An arginine is the only charged residue at the site considered here, a patch of helix and loop on a STAS/SEC14 domain-containing protein from Sphingomonadaceae. A 68-residue helical minibinder meets it through its second and third helices. None of these binders has been made or assayed, so every structure and binding outcome is a prediction.

Target: MPDCHYALTFRPDLRLMDVAWHRHFTVNDVAAYARACWTEFDRHGFYPGYLLRMDMSRSAIQPQNALAMFRTHFAGFPQARRIAIVTASALARLQVQREMTQSYLQIFDRADTAFAWLTQDVAAVA

Starting binder: QSRFWDLFERMNAVAEKLSKSKSKTGRAVAAEFYRLKPRFKKAIEEEPEDPELRELLEAALEMMEAAQ

Co-folded model of the target and the binder:
Amino acid sequence: MPDCHYALTFRPDLRLMDVAWHRHFTVNDVAAYARACWTEFDRHGFYPGYLLRMDMSRSAIQPQNALAMFRTHFAGFPQARRIAIVTASALARLQVQREMTQSYLQIFDRADTAFAWLTQDVAAVA
Amino acid sequence: QSRFWDLFERMNAVAEKLSKSKSKTGRAVAAEFYRLKPRFKKAIEEEPEDPELRELLEAALEMMEAAQ
């Protein structure tokens, strides 16, 4: 428990899956993280078309073997409507751009601008 | 003879080229490497056999080379 390398929060009111990475992942870290994501996604009643924020501002880049594990463990994970990545790292930006090619993904320097972009349509209709 | 020092030397060479790049992305990557360089060096000295360190250095080098 003290070595938690991510925070995972679901906001059903916003249809938001909100993730923060605190450091790079080992192969075993990715497996545990993926299990949590699949389990909690279903438990909170989420389905395709949700919003995803991935705050990578504290984690830097990921090692090669972790990237391979992300691809394996998240194959078939339900598609988000929008993905906002948070990082100010030039290296991490390049890595995300190579690994995540979704047209509905954008990269932001700050978490608050990412959140605003993700939720731009949610509260307007009320 | 640490295998990681060859990677580290390659990273230094690429960073030198990137620091002179016309590309803002290339210069930003070089600046980031120089900021991280002491941490990389310390990690190599402390854990010269760590396979996770190798994977991280290789990922960083690949991104630096892509920025050229």
């Amino acid at each position: 428990m003290p070595d938690c390398h991510y925070a995972l929060t679901f906001r059903p009111d916003l249809r938001l899956m909100d993730v923060a990475w605190h450091r790079h992942f080992t192969v075993n870290d990715v497996a545990a993280y993926a299990r949590a994501c699949w389990t909690e996604f279903d438990r909170h009643g989420f389905y395709p078309g949700y919003l995803l924020r991935m705050d990578m501002s504290r984690s830097a880049i990921q090692p090669q073997n972790a990237l391979a594990m992300f691809r394996t463990h998240f194959a078939g994970f339900p598609q988000a409507r929008r993905i906002a990545i948070v990082t100010a790292s030039a290296l991490a930006r390049l890595q995300v751009q190579r690994e995540m090619t979704q047209s509905y993904l954008q990269i932001f320097d700050r978490a608050d601008t990412a959140f605003a972009w993700l939720t731009q349509d949610v509260a307007a209709v009320a | 003879q640490s295998r990681f020092w060859d990677l580290f030397e390659r990273m230094n060479a690429v960073a030198e080229k990137l620091s002179k790049s016309k590309s803002k992305t290339g210069r930003a990557v070089a600046a980031e490497f120089y900021r991280l360089k002491p941490r990389f060096k310390k990690a190599i000295e402390e854990e010269p056999e760590d396979p996770e360190l190798r994977e991280l250095l290789e990922a960083a080098l690949e991104m630096m080379e892509a920025a050229q």

## Variant 1: E55F and L56I

The binder's Glu55 lies against target Pro63 and Asn65 and hydrogen-bonds to the backbone of Gln64 and Asn65, while binder Leu56 rests on target Ile61 and Pro63. Predicted binding is about the same after both replacements, and the starting design remains the running best. Phe55 keeps the packing without the hydrogen bonds, and Ile56 trades Ile61 for target His24. Gains and losses may cancel.

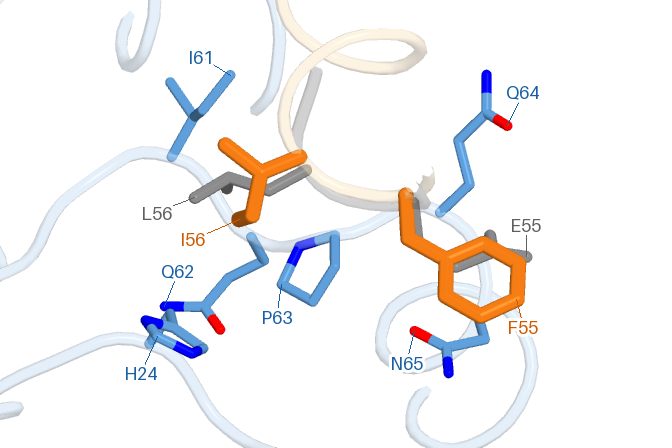
E55F and L56I beside target His24 and Ile61 to Asn65, with old side chains gray, new ones orange and target residues blue. The close-ups each come from a single predicted structure, whose polar contacts are dashed; some don't hold up in repeat predictions, and the text doesn't count them.

## Variant 2: L56V and E62N

Binder Leu56 covers target Ile61 and Pro63, and binder Glu62 has a hydrogen bond to target Gln64 and a salt bridge to Arg98. This variant is predicted to bind far worse. Val56 reaches only Pro63, and Asn62 just grazes Gln64. Both shorter side chains give up contacts without making new ones, which probably explains the drop.

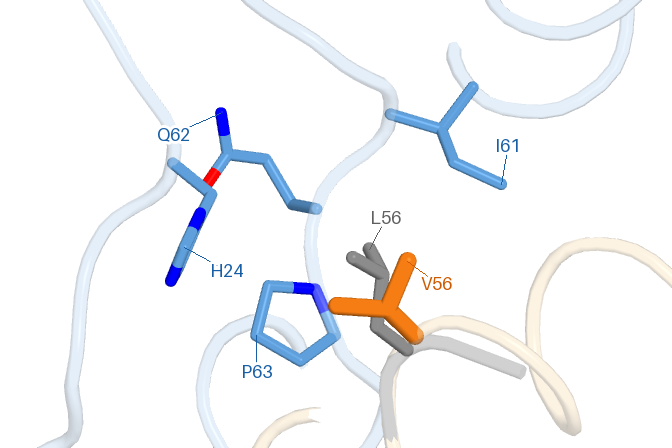
L56V near target His24, Ile61, Gln62 and Pro63.

## Variant 3: E32Q and A59S

Binder Glu32 hydrogen-bonds to target Ser89 and the backbone of Ala90 and Leu91, while binder Ala59 sits against target Pro63 and Gln64. With both replaced, predicted binding is much worse, and the complex cannot be modelled reliably. Losing the charge or adding a hydroxyl in a close-packed spot could be responsible.

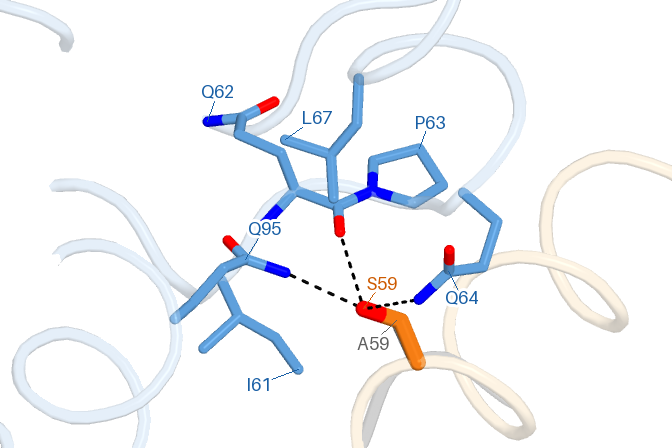
A59S with target Ile61 to Gln64, Leu67 and Gln95.

## Variant 4: V29P and E32R

Binder Val29 touches target Ala90 and Leu91, next to the hydrogen bonds of binder Glu32. The pair is predicted to bind far worse, again with no dependable placement. Proline tends to disrupt a helix, and an arginine side chain cannot accept hydrogen bonds as glutamate does, so either could be at fault.

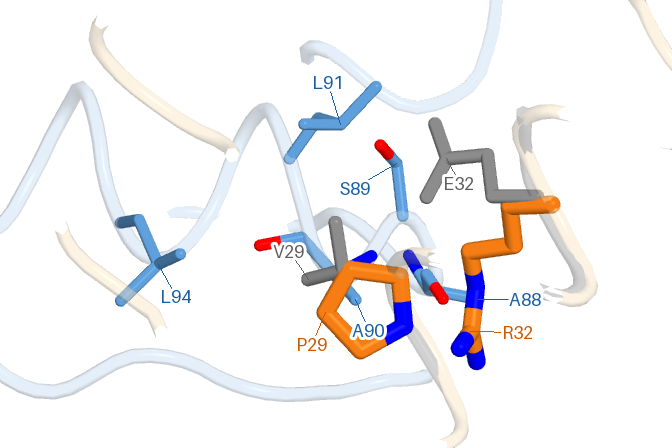
V29P and E32R, laid onto the earlier design's pose, by target Ala88 to Leu91 and Leu94.

## Variant 5: K17V and E55S

Lys17, on the binder's first helix, has no lasting contact with the target, whereas binder Glu55 lies along the target's Pro63 to Asn65 stretch. The variant is predicted to bind better and becomes the running best. Val17 also stays clear of the target. Ser55 keeps the backbone hydrogen bonds and adds bonds to Gln64 and Asn65. A small polar residue seems to fit here, though a contribution from Val17 cannot be excluded.

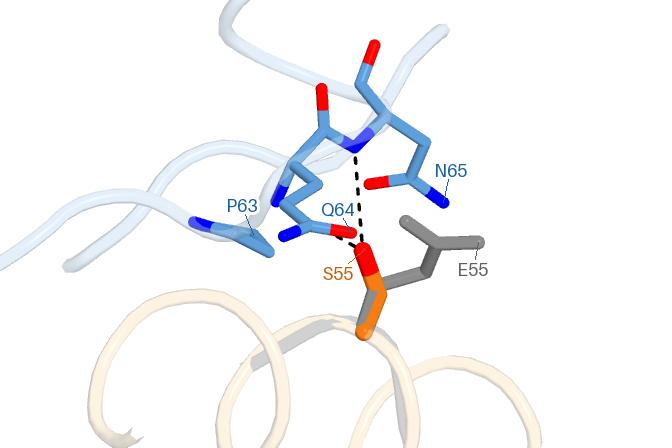
E55S against target Pro63, Gln64 and Asn65.

## Variant 6: A60I and E62I

Binder Ala60 only brushes target Ile61 and Leu91, and binder Glu62 still bonds to target Gln64 and Arg98. Predicted binding is better, and both replacements are carried forward. Ile60 now presses on Ile61 and Leu91, while Ile62 and binder Ala59 lie against Gln64. The added nonpolar packing plausibly outweighs the lost salt bridge.

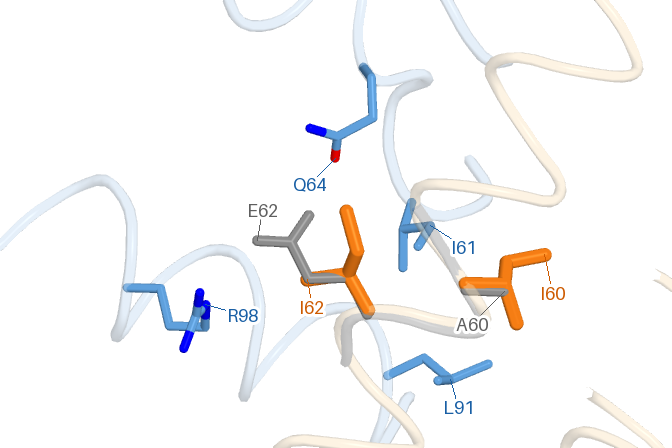
A60I and E62I among target Ile61, Gln64, Leu91 and Arg98.

## Variant 7: V29F and E32D

Binder Val29 and Glu32 both meet target Ala90 and Leu91, with Glu32 also bonded to Ser89. The variant is predicted to bind far worse and has no trustworthy pose. Aspartate keeps the charge but may fall short of its partners, and phenylalanine may crowd the surface.

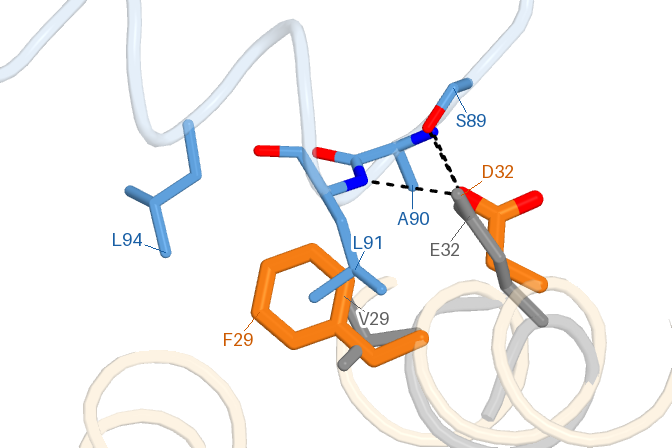
V29F and E32D by target Ser89, Ala90, Leu91 and Leu94.

## Variant 8: T25L and A59Y

Binder Thr25 has no consistent target contact in the running best, and binder Ala59 nestles against target Pro63 and Gln64. Much worse binding is predicted. Leu25 reaches target Leu94, and Tyr59 touches Gln64, Leu67 and Gln95 and bonds to Glu99. However, binder Val29, Glu52 and Ser55 each lose an interaction, suggesting that the ring wedges the surfaces apart.

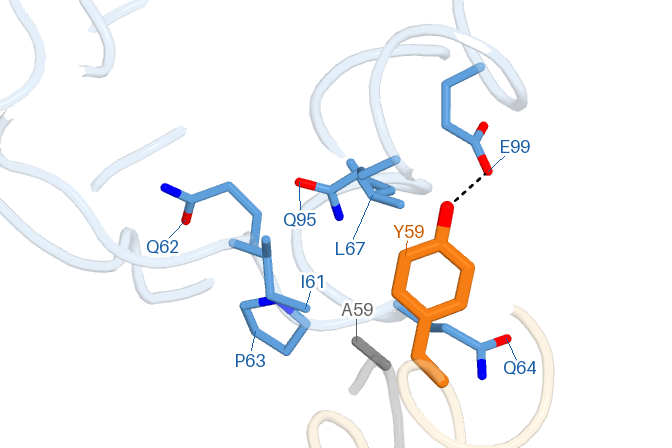
A59Y with target Ile61 to Gln64, Leu67, Gln95 and Glu99.

## Variant 9: E32M and E58I

Binder Glu32 bonds to the target's Ser89 to Leu91 segment, while binder Glu58 scarcely meets target Gln64. This pair is predicted to bind far worse. The binder adopts a different pose, with Met32 on target Leu105 and Ile58 skimming Gln62 and Leu67. Methionine cannot reproduce the glutamate's hydrogen bonds, which may be what holds the original orientation.

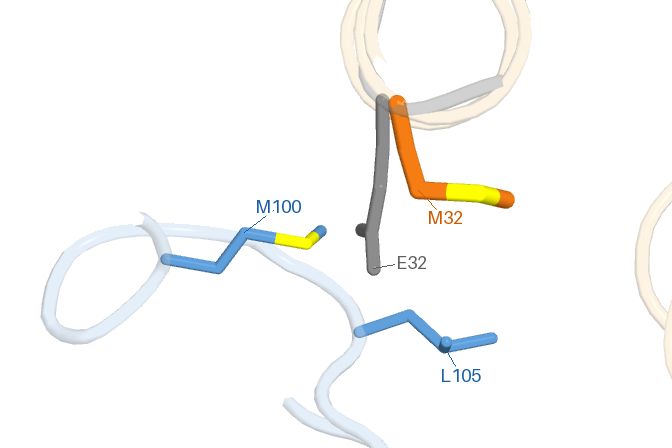
E32M near target Met100 and Leu105, with the old binder laid onto the new pose.

## Variant 10: M63I and A67L

Binder Met63 spans target Ile61, Leu94, Gln95 and Arg98, and binder Ala67 hardly reaches Leu94. The variant is predicted to bind better and takes over as the running best. Ile63 exchanges Arg98 for target Leu91, and Leu67 settles on Leu94. Together they appear to cover the target's nonpolar patch more fully.

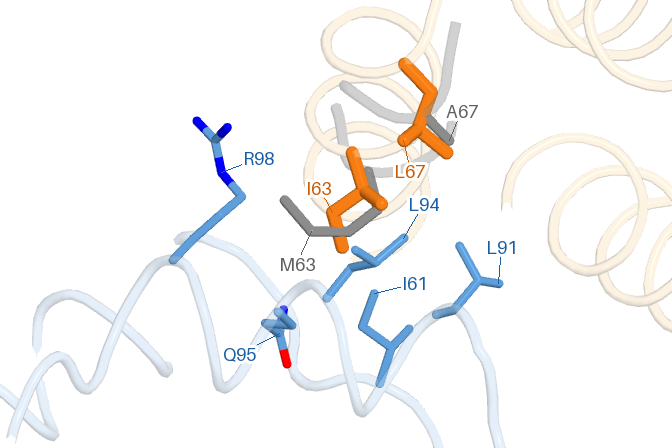
M63I and A67L over target Ile61, Leu91, Leu94, Gln95 and Arg98.

## Variant 11: E52L and I63Y

Binder Glu52 hydrogen-bonds to target Asn65, and binder Ile63 contacts target Ile61, Leu91, Leu94 and Gln95. Predicted binding becomes far worse. Leu52 turns to target His24. Tyr63 bonds to Gln64, Gln95 and Glu99 but leaves Ile61 and Leu91, and binder Thr25 and Ser55 lose contacts. The new polar bonds seem a poor trade for the original fit.

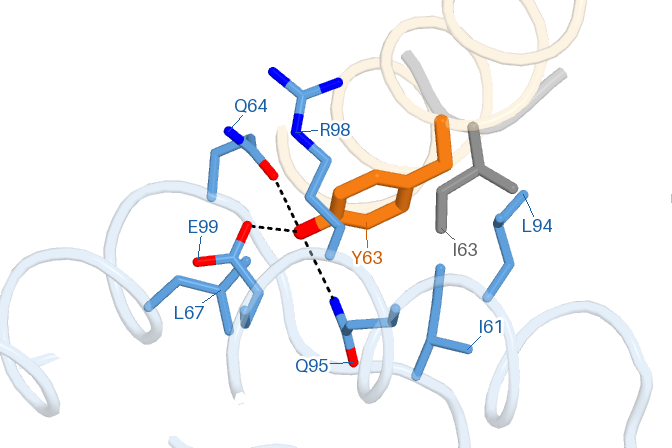
I63Y with target Ile61, Gln64, Leu67, Leu94, Gln95, Arg98 and Glu99.

## Variant 12: L56Y and L67Q

Binder Leu56 lies on target Ile61 and Pro63, and binder Leu67 on target Leu94. The prediction is essentially unchanged, so the running best stands. Tyr56 keeps both partners and adds His24, and Gln67 still meets Leu94, although binder Val29 loses target Ala90 and Leu91. Both replaced positions appear to have some latitude.

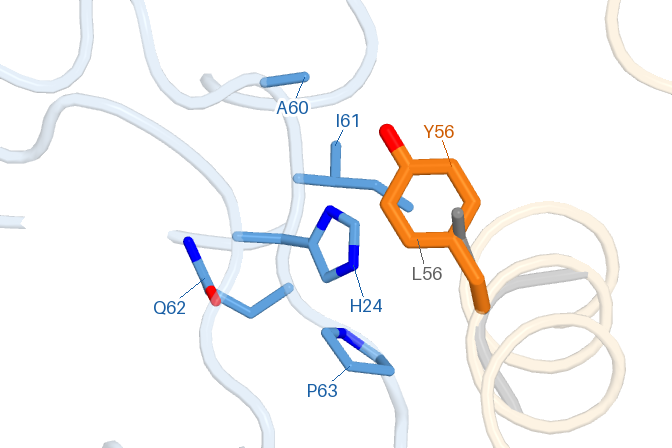
L56Y beside target His24 and Ala60 to Pro63.

## Variant 13: E32Y and S55N

Binder Glu32 bonds to target Ser89 through Leu91, and binder Ser55 to target Gln64 and Asn65. The variant is predicted to bind much worse. Tyr32 touches Leu91 without any hydrogen bonds, Asn55 keeps only part of the serine's bonding, and binder Glu52 lets go of Asn65. Weakening both polar clusters is the likely cause.

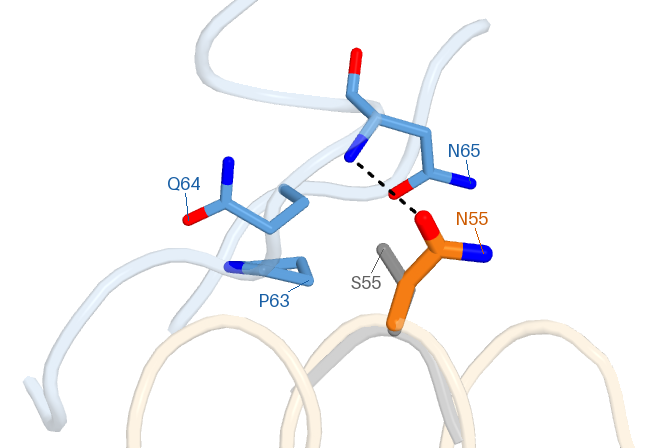
S55N next to target Pro63, Gln64 and Asn65.

## Variant 14: A59F and I63T

Binder Ala59 abuts target Pro63 and Gln64, and binder Ile63 covers target Ile61, Leu91, Leu94 and Gln95. Far worse binding is predicted. Thr63 retains only Leu94. Phe59 reaches Ile61, Gln64 and Gln95, but binder Glu52 and Ser55 lose hydrogen bonds, as they do with Tyr59. Crowding at 59 and lost coverage at 63 may both contribute.

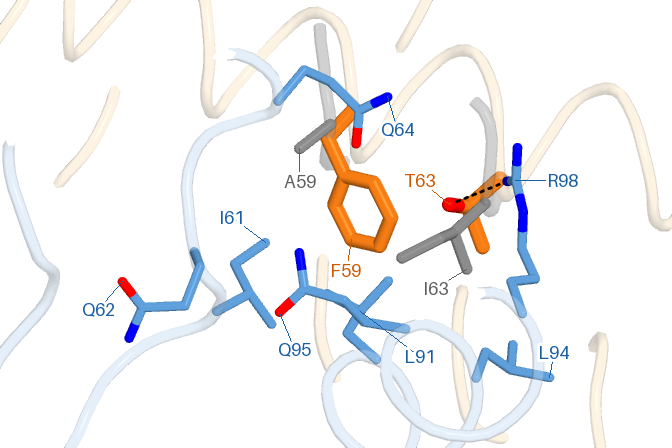
A59F and I63T among target Ile61, Gln62, Gln64, Leu91, Leu94, Gln95 and Arg98.

## Variant 15: E52L and A66V

Binder Glu52 bonds to target Asn65, while binder Ala66 is at the fringe of target Arg98. This variant is predicted to bind worse. Val66 stays just as marginal, Leu52 lies on target Pro63, and binder Ser55 shifts its packing from Asn65 to Pro63. The looser hold on Asn65 may account for the decline.

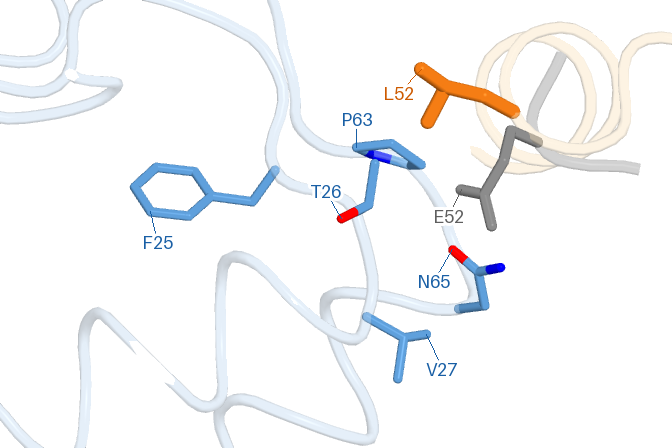
E52L near target Phe25, Thr26, Val27, Pro63 and Asn65.

## Variant 16: E32Q and E58Q

Binder Glu32 bonds to target Ser89, Ala90 and Leu91, and binder Glu58 only skims target Gln64. Predicted binding is far worse. Yet Gln32 keeps those hydrogen bonds and Gln58 stays peripheral, so the contacts do not explain the size of the drop. Charge may matter, since a carboxylate suits the free backbone NH groups at the start of a helix, where Ala90 and Leu91 sit.

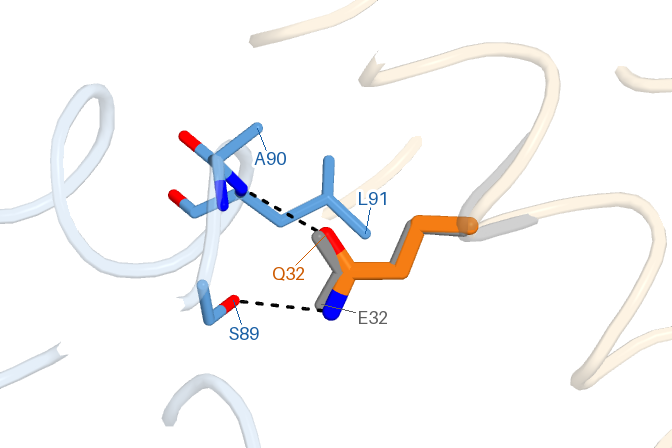
E32Q facing target Ser89, Ala90 and Leu91.

## Variant 17: S55N and L67Y

Binder Ser55 hydrogen-bonds to target Gln64 and Asn65, and binder Leu67 rests on target Leu94. The pair is predicted to bind worse. Tyr67 keeps Leu94, but Asn55 again makes fewer hydrogen bonds and binder Glu52 again loses Asn65. The recurrence suggests that asparagine disturbs this cluster.

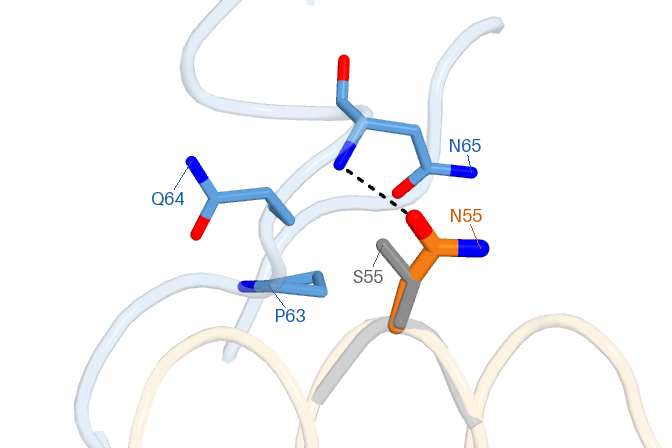
S55N alongside target Pro63, Gln64 and Asn65.

## Variant 18: A28F and I62L

Binder Ala28 lightly touches target Ala90, and binder Ile62 leans on target Gln64. Worse binding is predicted. Phe28 gains no real contact, and Leu62 leaves Gln64 for Arg98. Packing on Gln64 may be the more useful role, though a largely exposed ring at 28 could also carry a cost.

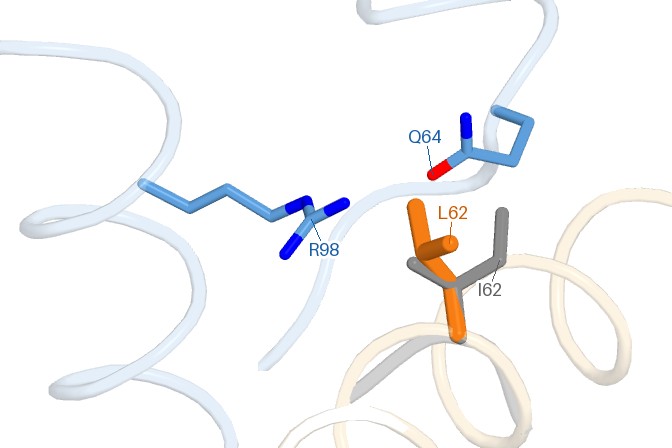
I62L with target Gln64 and Arg98.

## Variant 19: L56E and A59M

Binder Leu56 and Ala59 share target Pro63, with the former also on Ile61 and the latter on Gln64. The variant is predicted to bind far worse. Glu56 keeps the same partners but brings a charge against nonpolar side chains. Met59 leaves Pro63 for target Ile61 and Leu67, and binder Ile62 loses Gln64. Both the charge and the bulk are plausible causes.

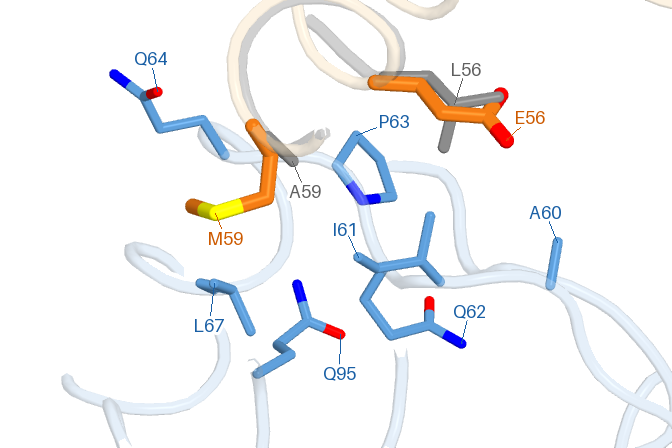
L56E and A59M by target Ala60 to Gln64, Leu67 and Gln95.

## The overall best design

Variant 10 is the overall best, carrying K17V, E55S, A60I, E62I, M63I and A67L. It is predicted to bind far better than the starting design, and its interface is modelled with confidence.

Final binder: QSRFWDLFERMNAVAEVLSKSKSKTGRAVAAEFYRLKPRFKKAIEEEPEDPELRSLLEAILIIMEALQ

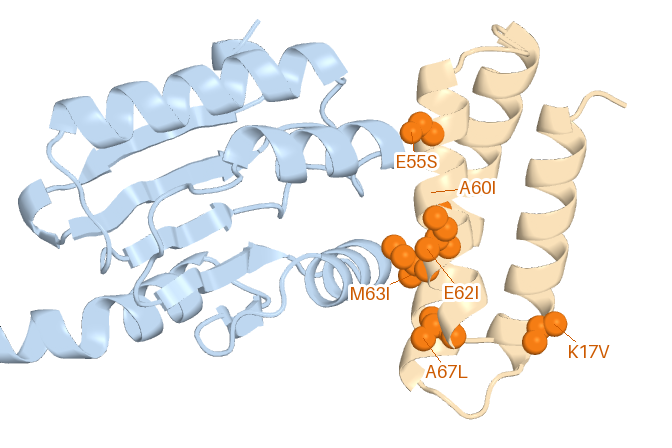
The final complex, target pale blue and binder pale orange, with side chains that differ from the start as orange spheres.

## What this target wants

The predictions favor a nonpolar center between two hydrogen-bonding clusters, although replacements always come in pairs and single-position preferences are therefore inferred. In the center, binder Ile60 and Ile63 cover target Ile61 and Leu91, while Thr25, Ile63 and Leu67 meet Leu94, and Val29 meets Ala90 and Leu91. Position 56 favors a sizeable uncharged side chain on target Pro63, and isoleucine at 62 suits target Gln64, with no need for a salt bridge to Arg98.

On one side, binder Glu32 caps the target helix at Ser89 to Leu91, and every variant that replaces it is predicted to bind far worse, even with glutamine or aspartate. On the other, binder Ser55 and Glu52 hold the target's Gln64 and Asn65 region, with Ala59 leaving room for a close approach. The predictions argue against anything larger than alanine at 59, tyrosine or threonine at 63, asparagine at 55, leucine at 52 and a charge at 56.